A site made of both β-strands and helices posed two chemical problems at once: strand edges offer backbone groups for hydrogen bonding, whereas helices present side chains to be matched in shape and charge. Here the site belonged to the addiction module toxin RelE from Actinoplanes, and the binder was a nanobody. All structures and outcomes described were computational predictions, and none came from an assay.

Target sequence: MRLNSGVTRMNKQPDPTPATWTIEVCKTRAGREPFTTFLSSLNPYQRAIAATAIRTVLATRGHAVCETEWGKPLGKGLYEFRVRRTLAAICSEAGIEPPSGIPGGGRVLLRVFFVAYGDRIVLLLGGYNKGRDPSRFRQLREIRRARSILREFRRDQ

Starting nanobody, numbered sequentially along the chain: QVQLQESGGGLVQAGGSLRLSCAASGNITINDEMGWYRQAPGKEREFVAGIDWPGFARYADSVKGRFTISRDNAKNTVYLQMNSLKPEDTAVYYCAVRRSRSWTSPDYSIYWGQGTQVTVSS

Folding the sequences together gives this model.
């Protein structure tokens, strides 16, 4: 017999100084989430770097990251978010304290593919660890994969 | 919806340890933070520890260094290792899932478990 369990909903209005993009994770027609699969393939330090960079830099700037070394337009609305920092550097740039208890250090080279749509929404399409596989073949394959996911997303809109 | 089942509560002497577990039934997504709250008699429910899908843990000041939260995404299960327990830790401990609309949205709903009693005797 199940005792009462409740749902409490909270809606806290954030302090409105900079515009903030909503970060969404693409789910394919087959029910897969390529970005979640990518994030699962990372070790804890790499996951922390990716999540922090997305939640601070990408969520603040959206596709404007492409005005800096953080991003590159790939054409036809596809963008690449480029993470090339230590965790400490990302936190310093964002003005936040680094999360404690995350082992490891150093710089990583991660690529995250996204599209911008709607009212300031970033849709994460996937990513890969360029530091582990820097080949142009892998890069082209991952871009091709991201374009396929984007085509499916647009077809379903 | 999400249903939560806690286990591992009980009676322990001060200085002792307990490990709480919470299994979630239903879909847990990347947008979900799993965690623990507690409520002593006559007091408001208070945050204890939380861990998001990527693995970022956060703790109330009163438990930092003594409690460790961990998460098994494959089993939709969260654990709270409680060490160096004090009589002040006596409370009903509630598993919670904080579900956001998007990965960075400030809006959320909290789903609560039934609670498990932790009693720390002198």
């Amino acid at each position: 017999m199940r005792l009462n369990s409740g749902v409490t909903r909270m809606n806290k209005q954030p302090d409105p100084t900079p515009a903030t993009w909503t970060i969404e994770v693409c789910k394919t027609r087959a029910g897969r989430e390529p970005f979640t699969t990518f994030l699962s393939s990372l070790n804890p330090y790499q996951r922390a770097i990716a999540a922090t960079a997305i939640r601070t830099v990408l969520a603040t700037r959206g596709h404007a990251v492409c005005e800096t070394e953080w991003g590159k337009p790939l054409g036809k609305g596809l963008y690449e978010f480029r993470v090339r920092r230590t965790l400490a550097a990302i936190c310093s740039e964002a003005g936040i304290e680094p999360p404690s208890g995350i082992p490891g250090g150093g710089r990583v080279l991660l690529r995250v593919f996204f599209v911008a749509y709607g009212d300031r929404i970033v849709l994460l399409l996937g990513g890969y660890n360029k530091g582990r596989d820097p080949s142009r073949f892998r890069q082209l394959r991952e871009i091709r994969r991201a374009r396929s996911i984007l085509r499916e997303f647009r077809r379903d809109q | 919806q999400v249903q939560l089942q806690e286990s591992g509560g009980g009676l322990v002497q001060a200085g002792g340890s307990l490990r709480l577990s919470c299994a979630a039934s239903g879909n847990i997504t990347i947008n979900d933070e799993m965690g623990w709250y507690r409520q002593a008699p006559g007091k408001e429910r208070e945050f204890v520890a939380g861990i998001d899908w990527p693995g970022f843990a956060r703790y109330a000041d009163s438990v930092k260094g003594r409690f460790t939260i961990s998460r098994d995404n494959a089993k939709n299960t969260v654990y709270l290792q409680m060490n160096s327990l004090k009589p002040e830790d006596t409370a009903v401990y509630y598993c919670a899932v904080r579900r956001s609309r998007s990965w960075t949205s400030p809006d959320y709903s909290i789903y609560w478990g039934q609670g498990t009693q932790v009693t720390v005797s002198s």

In the starting model, the binder's CDR1 and CDR2 loops lay mainly against the target's helices, while CDR3 ran along its strands and also reached the helices. Each mutant was built on the running best and compared with it.

With the binder changed by P54Q+I110T, predicted binding was far weaker. Its P54, in CDR2, had rested on target A51, and its I110, in CDR3, had shared a backbone hydrogen bond with target T8. The mutant could not be placed reliably, so neither polar replacement could be singled out.

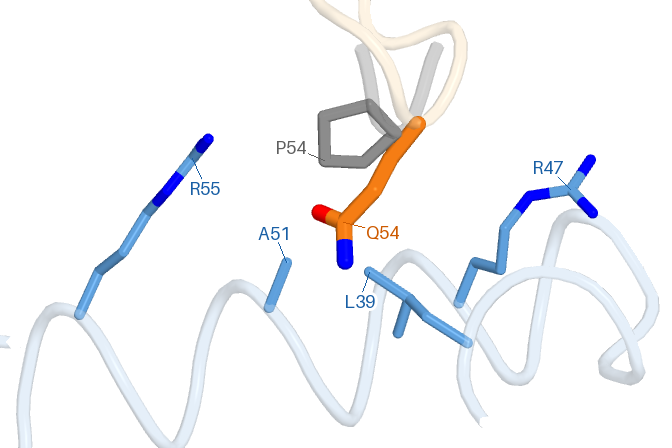
P54Q is overlaid on the earlier pose, with the old side chain gray, the new one orange, and target L39, R47, A51 and R55 blue. The close-ups each come from a single predicted structure, whose polar contacts are dashed; a bond that most other predictions lack is treated as absent in the text.

For I30V+F56P, the model gave greatly impaired binding. The binder's I30, in CDR1, had touched target V25 and F35, and its F56, in CDR2, target A48 and P99. No dependable complex emerged. Both changes removed nonpolar bulk, and proline may also have constrained the backbone.

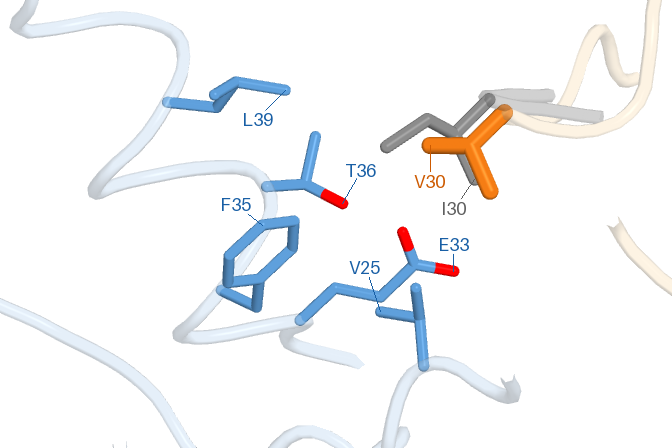
I30V is overlaid on the earlier pose near target V25, F35 and T36.

Where D52T was made, computed affinity fell steeply. The binder's D52, in CDR2, had formed a salt bridge with R55 on a target helix. Neutral threonine cannot replace that charge pairing, which probably explained why the mutant found no convincing placement.

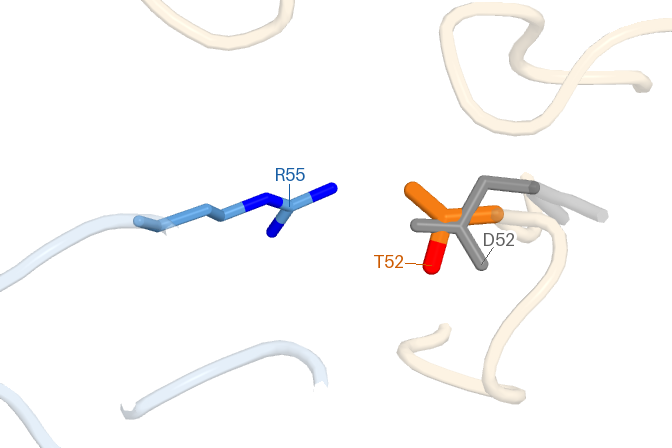
D52T is shown beside target R55.

Relative to the running best, I110M seemed to leave predicted complex formation about the same. The binder shifted, and its residue 110 gave up the backbone bond to target T8 without finding a steady partner. The contacts did not explain this tolerance, and the starting design was retained.

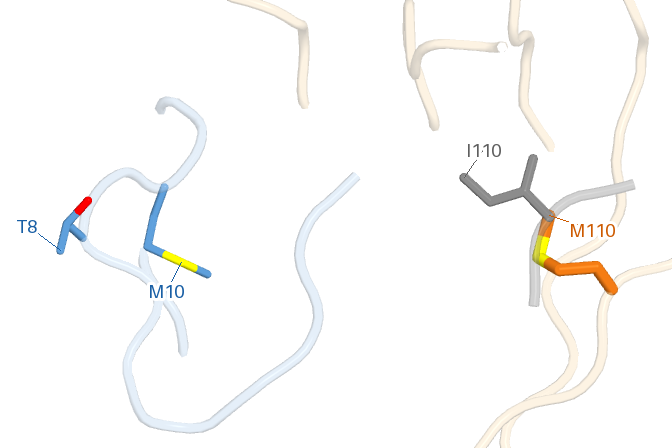
I110M is shown with target T8 and M10.

Carrying T104N, the binder was improved in predicted binding and became the running best. Its T104, in CDR3, had touched target I23 and hydrogen-bonded to that residue's backbone. Asparagine kept both interactions, added a bond to the backbone of target W21 and lay against T22. Its amide, both donor and acceptor, apparently suited the exposed strand edge.

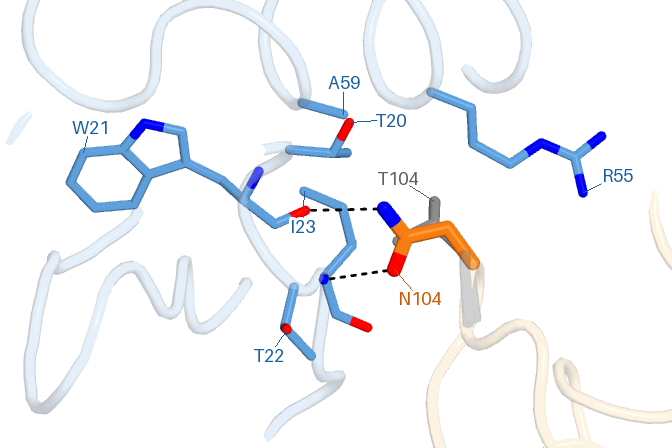
T104N is shown with target W21, T22 and I23.

It seemed that S102R left modelled affinity far lower. In CDR3, S102 had only grazed target T22, I23 and E24. Arginine pressed against target T22, I23 and I121, but the binder moved, and its neighboring W103 lost target F35, L39 and L124. The new contacts were probably poor compensation for that hydrophobic packing.

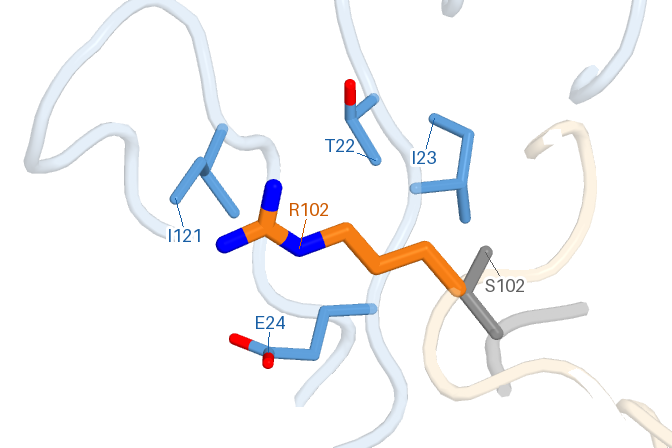
S102R is shown with target T22, I23, E24 and I121.

When changed by F56N+S102V, the binder was predicted to bind much less strongly, and its placement became uncertain. A polar amide replaced the ring that had covered target A48 and P99, while a branched side chain arrived beside the target strand at I23. Either could have been responsible.

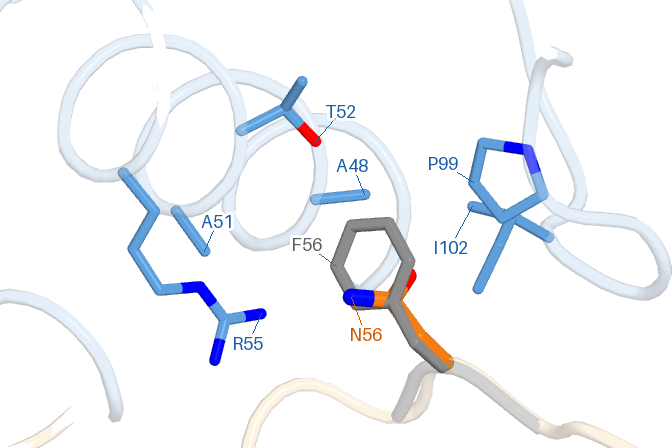
F56N is overlaid on the earlier pose near target A48, A51 and P99.

The model's output for G55Q was severely impaired binding. This CDR2 position held no steady target contact before or after, and the binder's I110 even gained one with target M10. The contacts left the loss unexplained, although glycine may have allowed a loop conformation unfavorable to glutamine.

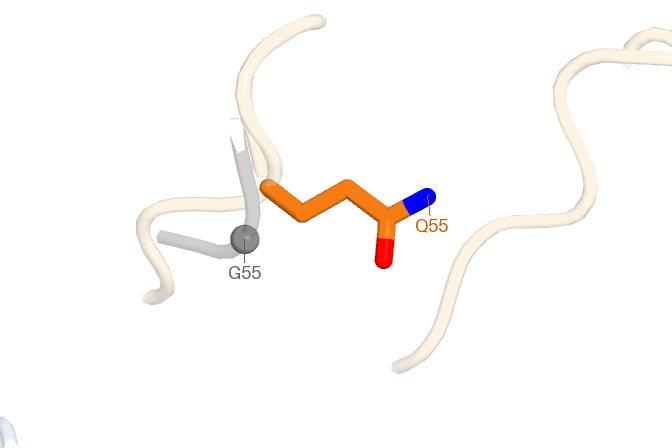
G55Q is shown with no target residue near enough to draw.

Where I30L was made, expected affinity slipped. Leucine kept target F35 but exchanged V25, on a strand, for L39, on a helix. Since the two side chains are equal in size, the position of the branch seemed to matter, with isoleucine bridging strand and helix.

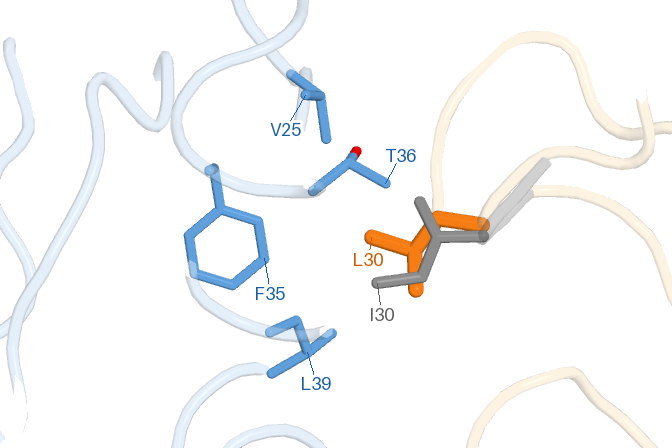
I30L is shown near target V25, F35 and L39, with the old binder overlaid on the new pose.

Against the running best, N104Y appeared to strongly disfavor complex formation in the model. Asparagine had bonded to the backbone of target W21 and I23, whereas the mutant had no trustworthy pose. A bulky ring with a distant hydroxyl was presumably unable to reproduce that close polar fit.

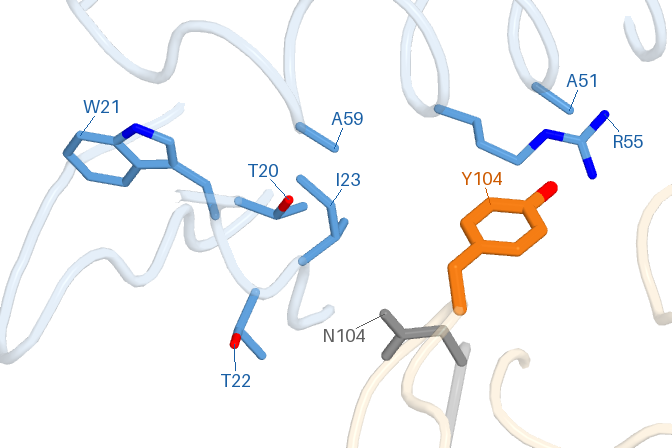
N104Y is shown with target W21, I23, R55 and A59.

Carrying G55W+N104I, the binder was greatly impaired in computed binding, and no reliable arrangement was found. Isoleucine had no side-chain group to bond with target W21 and I23, and tryptophan added bulk to CDR2. Each position had already proved sensitive alone, so both changes may have contributed.

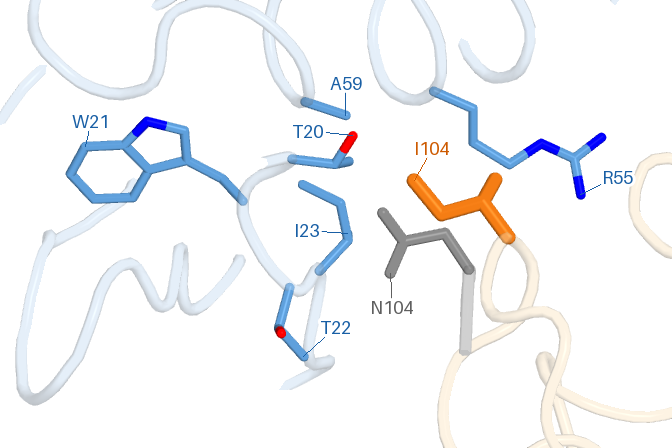
N104I is overlaid on the earlier pose near target W21, T22 and I23.

On its own, I30V seemed to leave predicted affinity lower. Valine, one carbon smaller, still reached target V25 but no longer F35. Together with the leucine mutant, this suggested that binder position 30 needed to touch both.

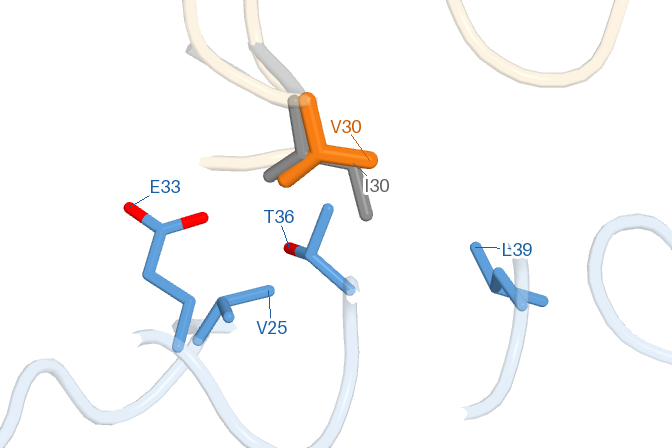
I30V is shown near target V25, T36 and L39, with the old binder overlaid on the new pose.

Changed by P54V+F56I, the binder was expected to bind more strongly, and this mutant became the running best. Its V54 kept target A51 and added R47, while its I56 preserved the contacts with target A48 and P99. Branched aliphatic groups apparently fitted this largely helical surface without need of a ring, though neither change was tested alone.

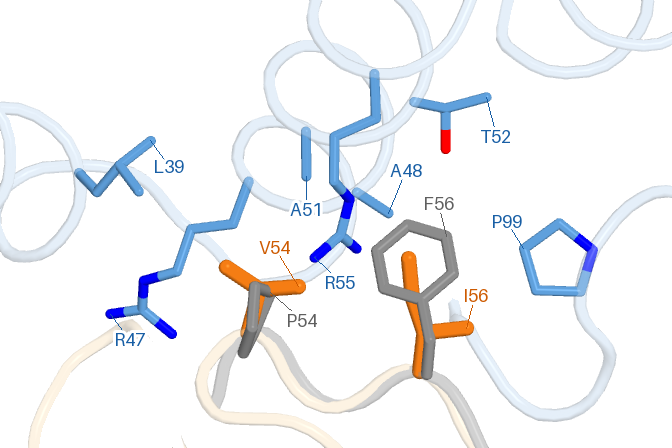
P54V+F56I is shown near target R47, A48, A51 and P99, with the old binder overlaid on the new pose.

For I30N+Y108K, the model returned greatly impaired binding. The binder's I30, by then nestled against target V25, F35 and T36, gave way to an amide that only hydrogen-bonded to T36. In CDR3, lysine lost both the packing and the backbone bond that Y108 had made with target M10, and the binder's N104 left target T22. Two separate anchors seemed to have loosened together.

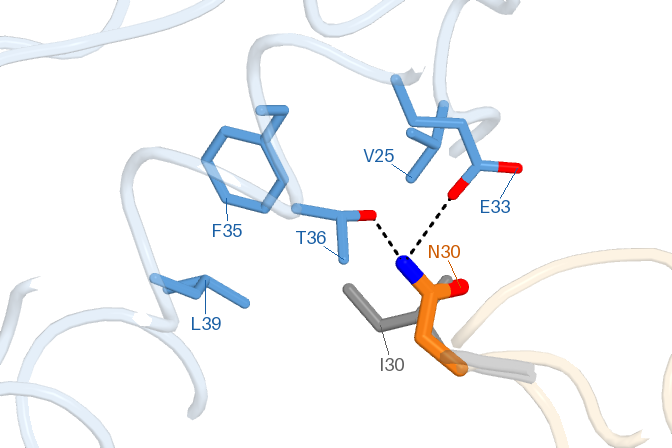
I30N is shown with target V25, F35 and T36.

Where V54T+Y108L was made, computed affinity declined. Threonine retained target R47 and A51, and leucine kept the backbone bond to target M10 but not the packing. Elsewhere, binder N104 lost target T22, while binder I110 and W112 gained contacts with target M10, G6 and V7. The cost may have lain in the missing ring or the more polar position 54.

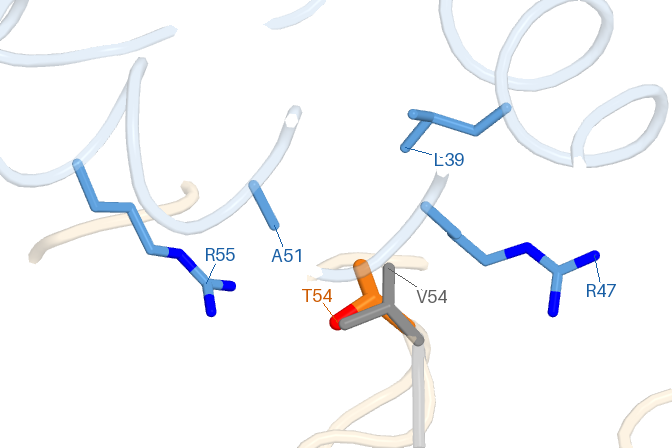
V54T is shown with target R47 and A51.

Relative to the running best, R98Y+S109E seemed to disfavor predicted complex formation. In CDR3, S109 had only brushed target V7, T8 and R9. Glutamate lay against V7 and R9 and formed a salt bridge with the latter, and binder I110 gained target M10. Binder position 98 had no steady target contact either way. These gains did not explain the result, which might have reflected the cost of desolvating glutamate or a structural role for the binder's R98.

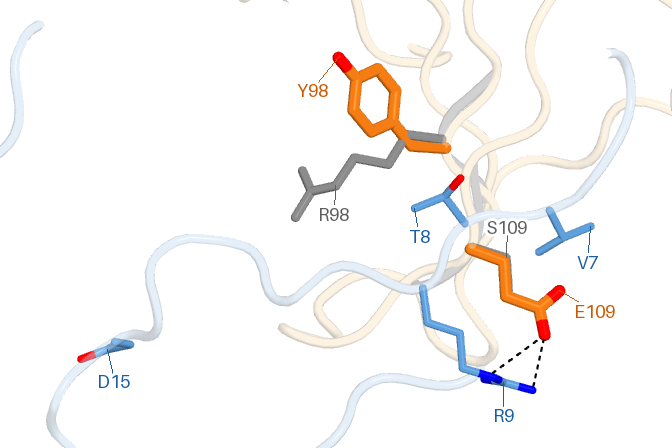
R98Y+S109E is shown with target V7, T8, R9 and D15.

Carrying W103R+S109N, the binder was severely impaired in modelled binding and had no credible pose. Its W103 had made a backbone bond with target I23 and filled a pocket lined by I23, F35, L39, A51, I54, R55 and L124. A positive charge in that mostly nonpolar space, beside target R55, was the likelier cause, though the change at the peripheral position 109 could not be excluded.

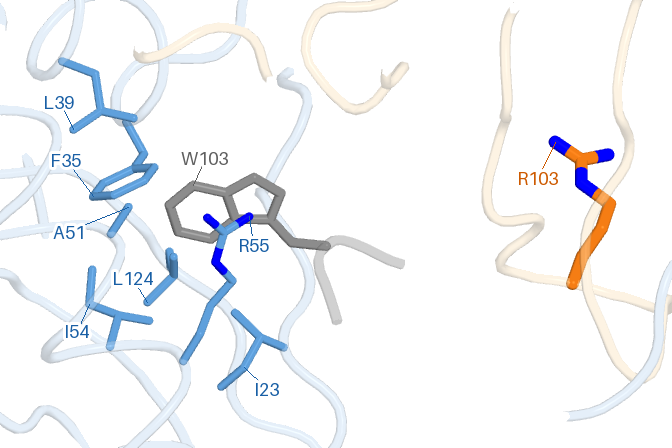
W103R is overlaid on the earlier pose among target I23, F35, L39, I54 and R55.

It seemed that W103F+P106R left predicted affinity higher, and both changes were kept. Phenylalanine preserved the backbone bond to target I23 and most of the pocket contacts, exchanged target L124 for V25, and added a backbone hydrogen bond to target R55. Further along CDR3, P106 had merely skimmed target M10, N11 and K12. Arginine instead lay against target P14, T20 and T22 and bonded to the T20 backbone, while binder N104 lost its T22 contact. The gain could have come from the refitted pocket, the wider interface or both.

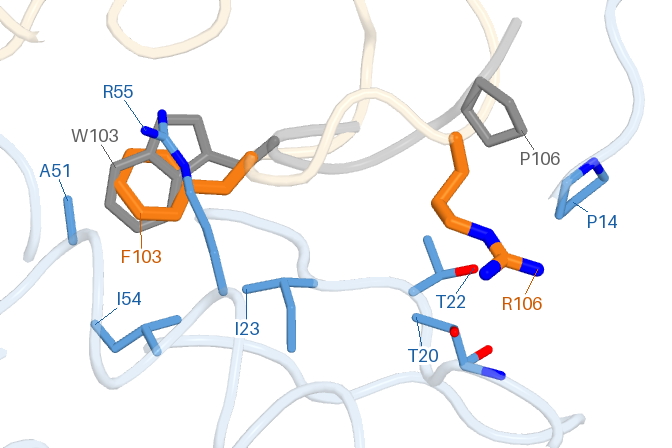
W103F+P106R is shown with target P14, T20, T22, I23, I54 and R55.

The best design overall thus carried P54V+F56I+W103F+T104N+P106R. It was predicted to bind far better than the starting nanobody, with a confidently modelled interface.

Final sequence: QVQLQESGGGLVQAGGSLRLSCAASGNITINDEMGWYRQAPGKEREFVAGIDWVGIARYADSVKGRFTISRDNAKNTVYLQMNSLKPEDTAVYYCAVRRSRSFNSRDYSIYWGQGTQVTVSS

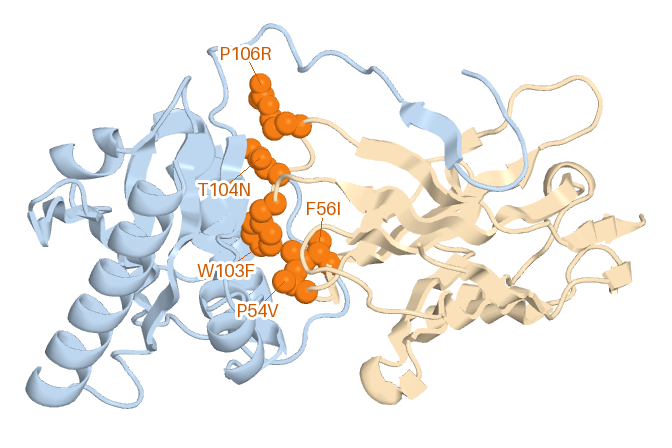
The whole final complex is shown with the target pale blue, the binder pale orange and the side chains that differ from the start as orange spheres.

The predictions favored a binder with an aromatic residue at 103 in the pocket between strand and helices, and asparagine at 104 to bond with the target backbone at W21 and I23. Arginine at 106, favored together with phenylalanine at 103, extended that contact to target T20. The binder's Y108, I110 and framework W112 paired through their backbones with target M10, T8 and G6, although position 110 tolerated methionine. Toward the helices, the preferred binder had isoleucine at 30 spanning target V25 and F35, aspartate at 52 opposite target R55, and branched nonpolar residues at 54 and 56. Its W53, never varied, rested on target T36, L39 and S40.

The predictions argued against removing the charge at binder position 52, replacing glycine at 55, reshaping the side chain at 30, putting arginine at 102 or probably 103, and trading the amide at 104 for bulk. Added contacts, even a salt bridge, did not ensure better predicted binding, and the favored changes were those that extended the interface while keeping its hydrophobic core and backbone bonds in place.